# Nanobody recognition of an acidic helical surface on MgtE

A surface crowded with carboxylates is costly to cover. Each glutamate or aspartate is well hydrated, and a binder must compensate for the water it displaces while fitting the nonpolar groups in between. Such a site lies on the helices of the target considered here, a magnesium transporter MgtE intracellular domain-containing protein. All structures and binding changes below are predictions of a computational model, not observations.

The target sequence is: MSGRYGNGSDPLAAISTSPEVLATLRLHLRTIEQSADTLQVHLASERAQGFVEALEVLKVLKPAELESLYLIMDDAAQARVTALLL

The starting binder, a 126-residue nanobody, is: QVQLVESGGGLVQAGDSLRLSCAASGRTSRIKTVAWFRQAPGKEREFVAAISEFDGRTYYADSVRGRFTISKDNAKNTVNLRMNSLKSEDTAIYYCAARFSRLRSGIPEPDSYAYWGQGTQVTVSS

Numbering runs sequentially along each chain and follows no antibody scheme. The nanobody's CDR1 faces target D74 and D75, while its CDR3 reaches from target E46 to L71. Each design alters the binder and is compared with the parent sequence, the best obtained up to that point.

## CDR3 against target E56, E67 and Y70

The first design is S101→T + L103→G. Binder S101 hydrogen-bonds to target E56 and Y70 and, through its backbone, to E67, while L103 rests on target E53 and E56. The design is predicted to bind more weakly. It has no reliable modelled pose, so any reason is tentative: threonine's extra methyl may crowd the site, or glycine may leave the loop too loose.

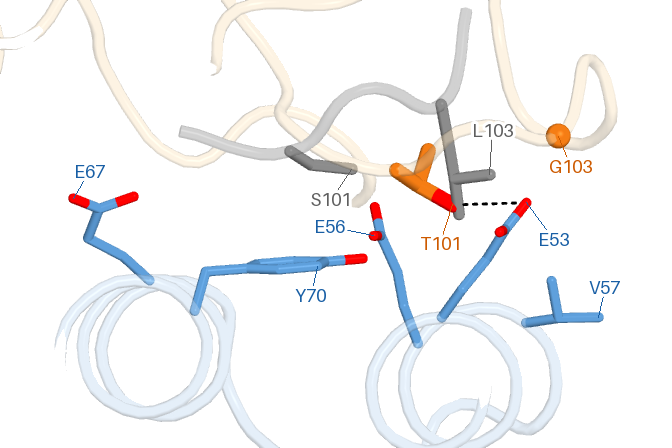
S101→T + L103→G near target E53, E56, E67 and Y70, with old side chains in gray, new ones in orange and target residues in blue. Each close-up shows one of several predicted models, with close polar atoms joined by dashes; the description keeps to bonds found in a majority of the models.

In F100→L + S112→H, the outgoing phenylalanine lies against target Y70 and L71, its backbone bonded to E67, and the serine grazes target P63. Predicted affinity is essentially unchanged, and the parent sequence stays. Leucine keeps the phenylalanine's contacts and histidine settles against P63, suggesting that position 100 need not be aromatic.

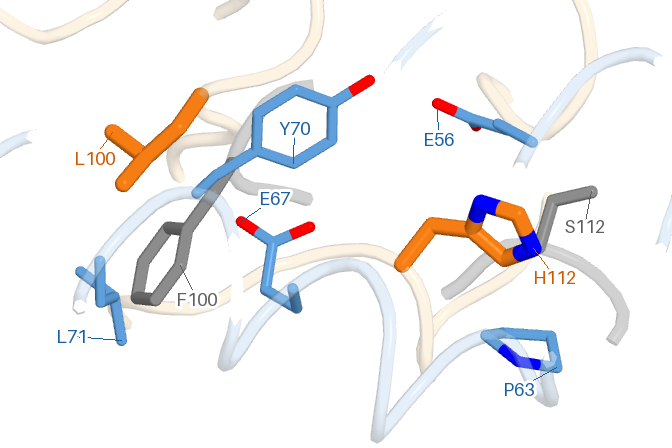
F100→L + S112→H beside target P63, E67, Y70 and L71.

F100→G + S101→N replaces the neighbouring binder residues that meet target Y70 and bond to E67 through their backbones. The pair is expected to reduce affinity sharply. No dependable pose emerges; asparagine may be too large at 101, or glycine may make position 100 too flexible.

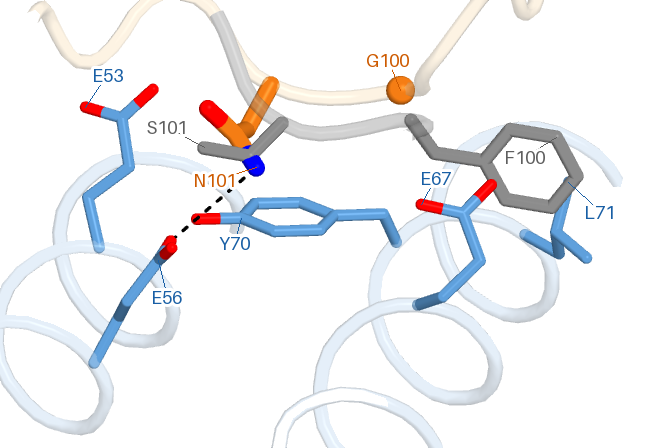
F100→G + S101→N with target E56, E67, Y70 and L71.

S101→V + L103→F exchanges the hydroxyl bonded to target E56 and Y70, along with the leucine on E53 and E56. Much weaker binding is predicted, again without a trustworthy pose. Branched valine and a bulky ring could each fit poorly so close to the target's carboxylates.

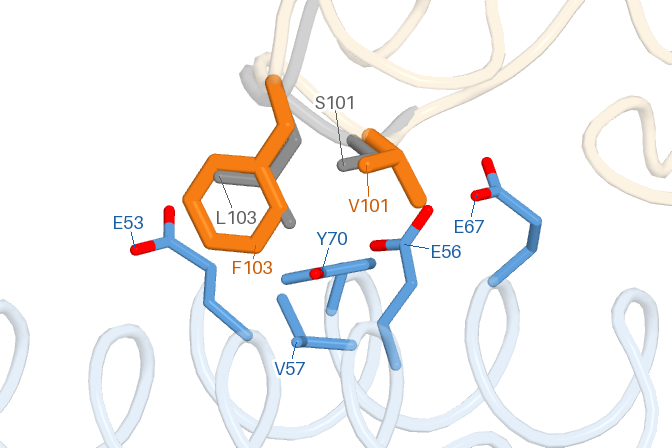
S101→V + L103→F superimposed on the parent's pose, near target E53, E56, V57 and Y70.

F100→R + Y113→F alters the ring on target Y70 and L71 and a tyrosine with no persistent target contact. Affinity is expected to stay about level, so neither change is kept. R100 forms a salt bridge with target E67, but the pose moves, position 100 leaves L71, and binder L103 loses E53 and E56. The new charge pair may simply offset the lost packing.

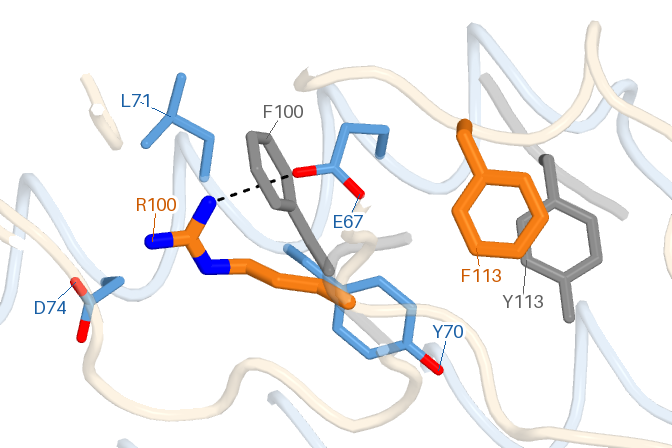
F100→R + Y113→F alongside target E67, Y70, L71 and D74.

## CDR1 and CDR3 across the acidic face

Binder R30 forms salt bridges with target D74 and D75, and L103 covers target E53 and E56. R30→A + L103→N is predicted to bind about as tightly as the parent sequence, which is retained. Alanine only brushes D74, while asparagine still lies against E56. The R30 bridges thus appear dispensable in this setting, perhaps because binder R27 also serves D75.

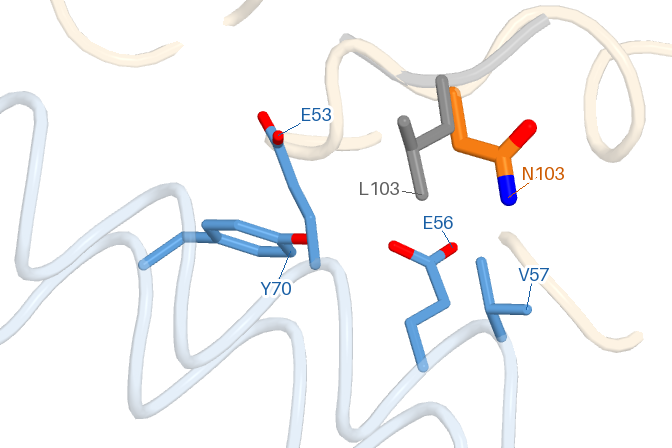
L103→N next to target E53, E56, V57 and Y70.

R30→E + R102→H replaces that CDR1 arginine and another that pairs with target E46 and E53 and hydrogen-bonds to Q49. A large loss of affinity is predicted, and the binder cannot be placed with confidence. Glutamate would plausibly repel the target's aspartates, while histidine, shorter and mostly neutral, is a poor substitute for arginine.

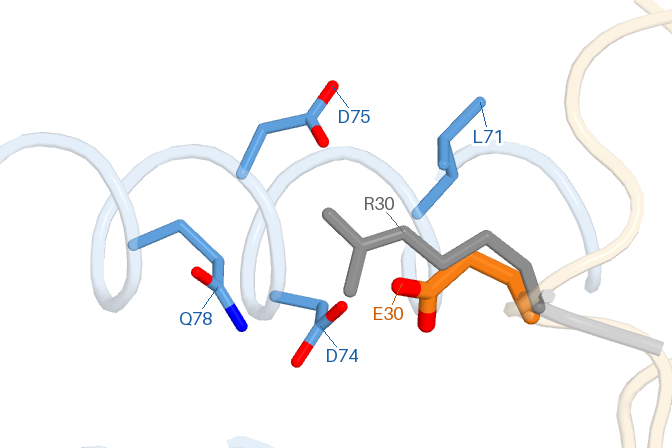
R30→E superimposed on the parent's pose, facing target L71, D74, D75 and Q78.

F100→M + L103→D changes the side chains lying on target Y70 and L71 and on target E53 and E56, respectively. This design is expected to reduce affinity, and its pose is uncertain. Since leucine and arginine are accommodated at 100, suspicion falls on aspartate, which would set a negative charge beside the glutamates.

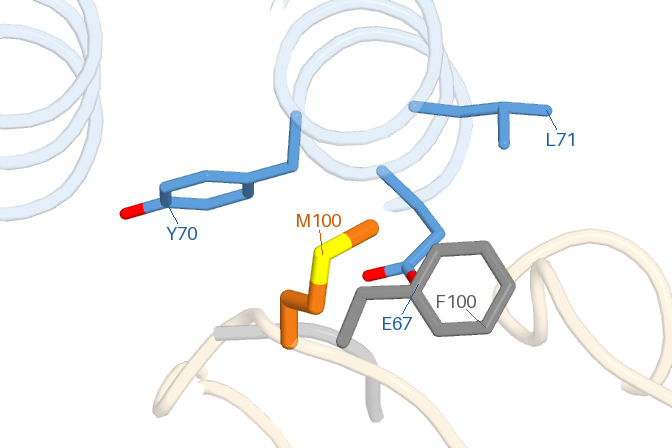
F100→M among target E67, Y70 and L71.

R30→Y + R102→M puts neutral residues in place of the arginines bridging to target D74 and D75 and to E46 and E53. It is predicted to bind far more weakly, with no settled pose. Given the tolerance for alanine at 30, losing R102 is the likelier cause, although tyrosine's bulk may contribute.

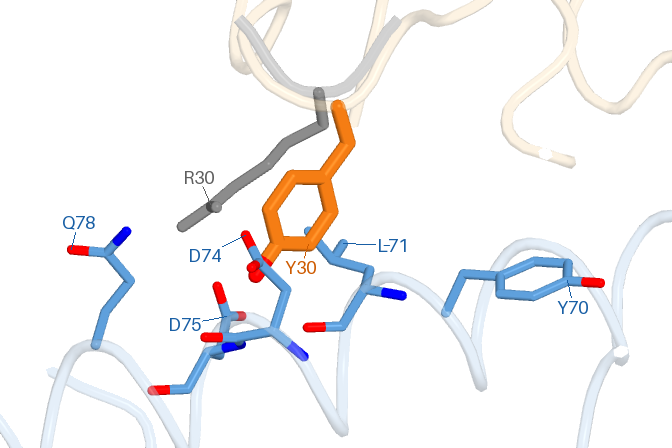
R30→Y superimposed on the parent's pose, near target L71, D74, D75 and Q78.

R27→L + S101→I substitutes aliphatic side chains for the arginine paired with target D75 and the serine bonded to target E56 and Y70. Weaker binding is predicted, and the complex is poorly defined. The lost salt bridge may matter, but every enlargement of residue 101 so far accompanies a decline, which suggests limited room there.

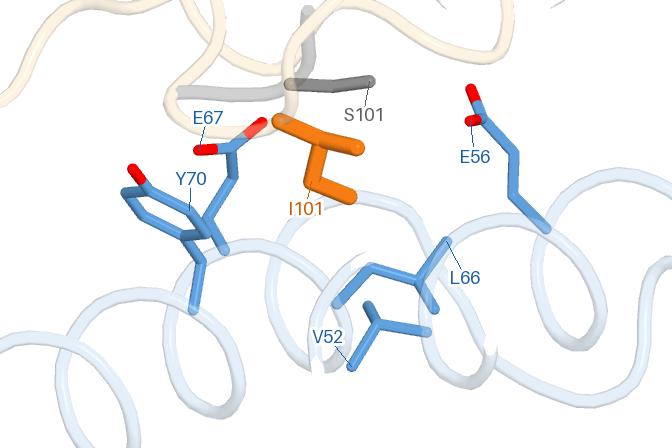
S101→I surrounded by target V52, E56, L66, E67 and Y70.

## CDR3 and the target glutamates

F100→S + S101→G removes the ring on target Y70 and L71 and the hydroxyl directed at target E56 and Y70. The design is predicted to bind more tightly and becomes the parent sequence. S100 keeps the backbone hydrogen bond to target E67 and adds a bond from its side chain, while G101 makes only glancing contact with E67 and Y70. Serine may satisfy the carboxylate while glycine eases a tight fit, though their contributions cannot be separated.

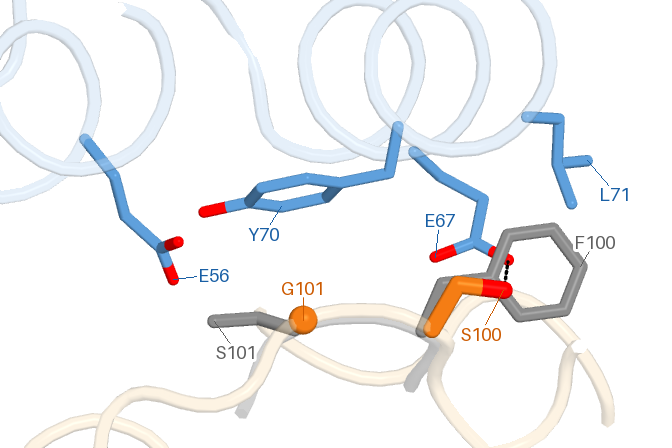
F100→S + S101→G beside target E56, E67, Y70 and L71.

R99→N + S100→I acts on the arginine paired with target E56 and the newly introduced serine bonded to target E67. It is expected to reduce affinity greatly, and no credible pose is found. Asparagine cannot form the salt bridge, and isoleucine has no hydroxyl to offer. Because earlier designs accommodate nonpolar residues at 100, the missing arginine may weigh more.

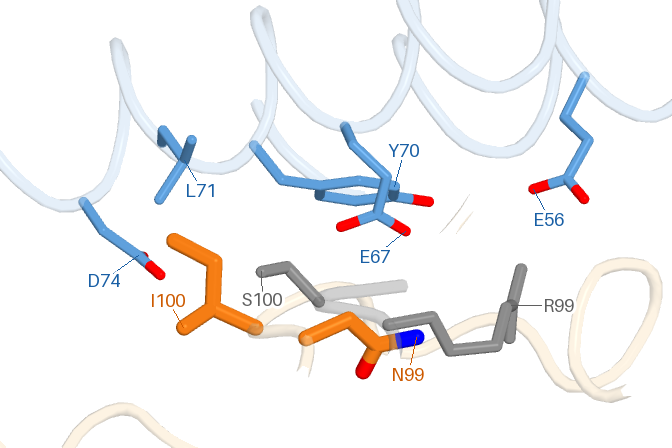
R99→N + S100→I with target E56, E67, Y70 and L71.

In R102→L + A114→Y, the original arginine engages target E46, Q49 and E53, and the alanine sits against target E67. Predicted binding is much weaker, without a reliable pose. Tyrosine may overfill the alanine's space, but every design lacking R102 shows a large decline, which points to its charge and reach.

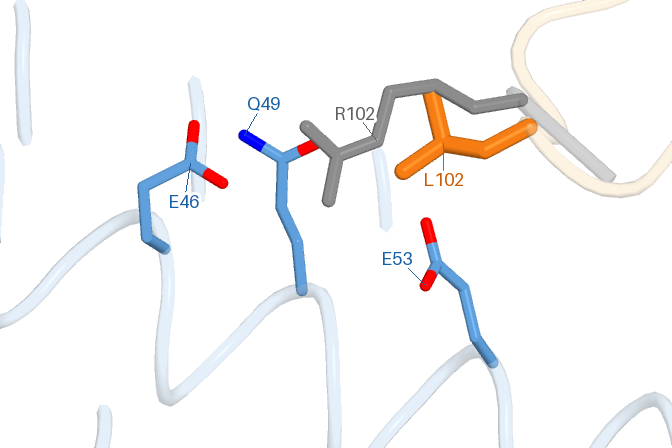
R102→L superimposed on the parent's pose, opposite target E46, Q49 and E53.

## The loop flanks and target L71 to Q78

V34→T + Y115→F concerns a CDR1 valine with no lasting target contact and a CDR3 tyrosine that skims target E67 and L71. The pair is expected to enhance affinity greatly, and both changes enter the parent sequence. F115 packs against L71, while T34 still makes no steady contact. Elsewhere, binder R27 gains a salt bridge to target D74 and contact with Q78, and R30 hydrogen-bonds to the backbone of L71. Removing the tyrosine hydroxyl may allow closer seating on the leucine, although T34 could also help by adjusting CDR1.

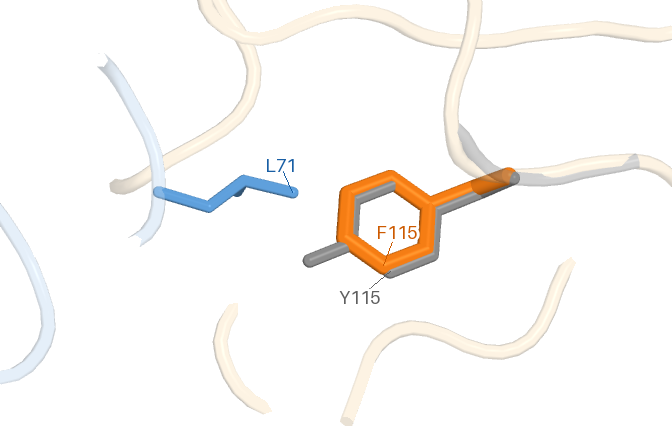
Y115→F at target L71, with the earlier binder superimposed on the new pose.

E109→I + F115→V changes a glutamate with no steady target contact and the ring now resting on target L71. The design is predicted to bind much more weakly. I109 gains no stable contact, and valine loses L71, only grazing E67. As the pose shifts, binder K32 pairs with target D74, but the recently gained R27 and R30 contacts disappear. Valine is probably too short to support the arrangement, though an indirect effect of I109 remains possible.

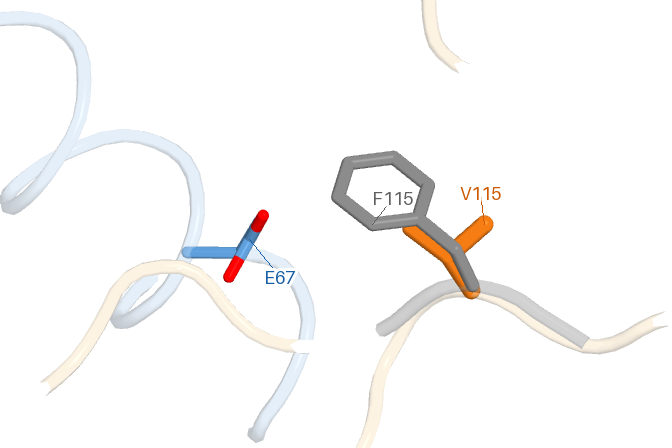
F115→V near target E67, with the earlier binder superimposed on the new pose.

R30→H + S105→N replaces the arginine now engaging target L71, D74 and D75 and a serine hydrogen-bonded to target E56. A steep fall in affinity is predicted. Histidine hydrogen-bonds to D74 but forms no salt bridges, and asparagine trades the E56 bond for contact with target V57. In the displaced pose, binder K32 pairs with D74 and R104 with target E46 and E53, whereas R27 loses D74 and Q78 and G101 loses a backbone bond to E67. Unlike in the earlier alanine design, R30 may now belong to a larger network, but the change at 105 could equally be responsible.

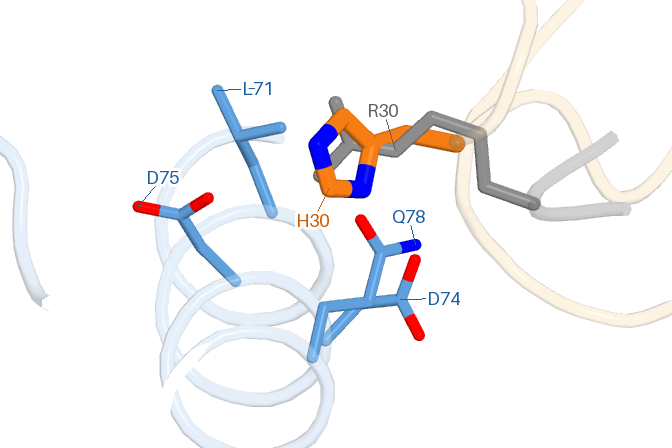
R30→H facing target L71, D74, D75 and Q78.

## What the target wants from a binder

The best design carries V34→T + F100→S + S101→G + Y115→F. It is predicted to bind much more tightly than the starting nanobody, through a confidently modelled interface.

Its sequence is: QVQLVESGGGLVQAGDSLRLSCAASGRTSRIKTTAWFRQAPGKEREFVAAISEFDGRTYYADSVRGRFTISKDNAKNTVNLRMNSLKSEDTAIYYCAARSGRLRSGIPEPDSYAFWGQGTQVTVSS

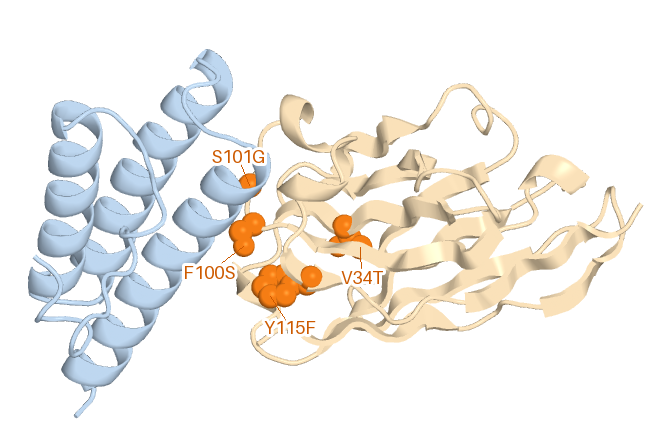
The final complex, with the target in pale blue, the binder in pale orange and side chains that differ from the start as orange spheres.

The predictions favor long, positive side chains opposite the target's carboxylates: binder R102 at E46 and E53, R99 at E56, and R27 and R30 at D74 and D75. Since all changes are made in pairs, support for any one position is indirect. It is most consistent for R102 and mixed for R30.

Between these charges, the predictions favor small residues, with binder S100 and G101 presenting their backbones to target E67. Position 100 accepts larger side chains, but nothing bigger than serine fares well at 101. Binder S105 supplies a hydroxyl to target E56, L103 covers E53 and E56, and a compact A114 lies against E67. At 115, phenylalanine is the preferred partner for target L71, in a design that also has threonine at 34.

The changes to avoid, on these predictions, are acidic residues at binder positions 30 and 103, enlargement at 101, loss of arginine at 99 or 102, and a short side chain at 115. An added salt bridge brings no expected gain in the designs where the pose shifts and established contacts are lost.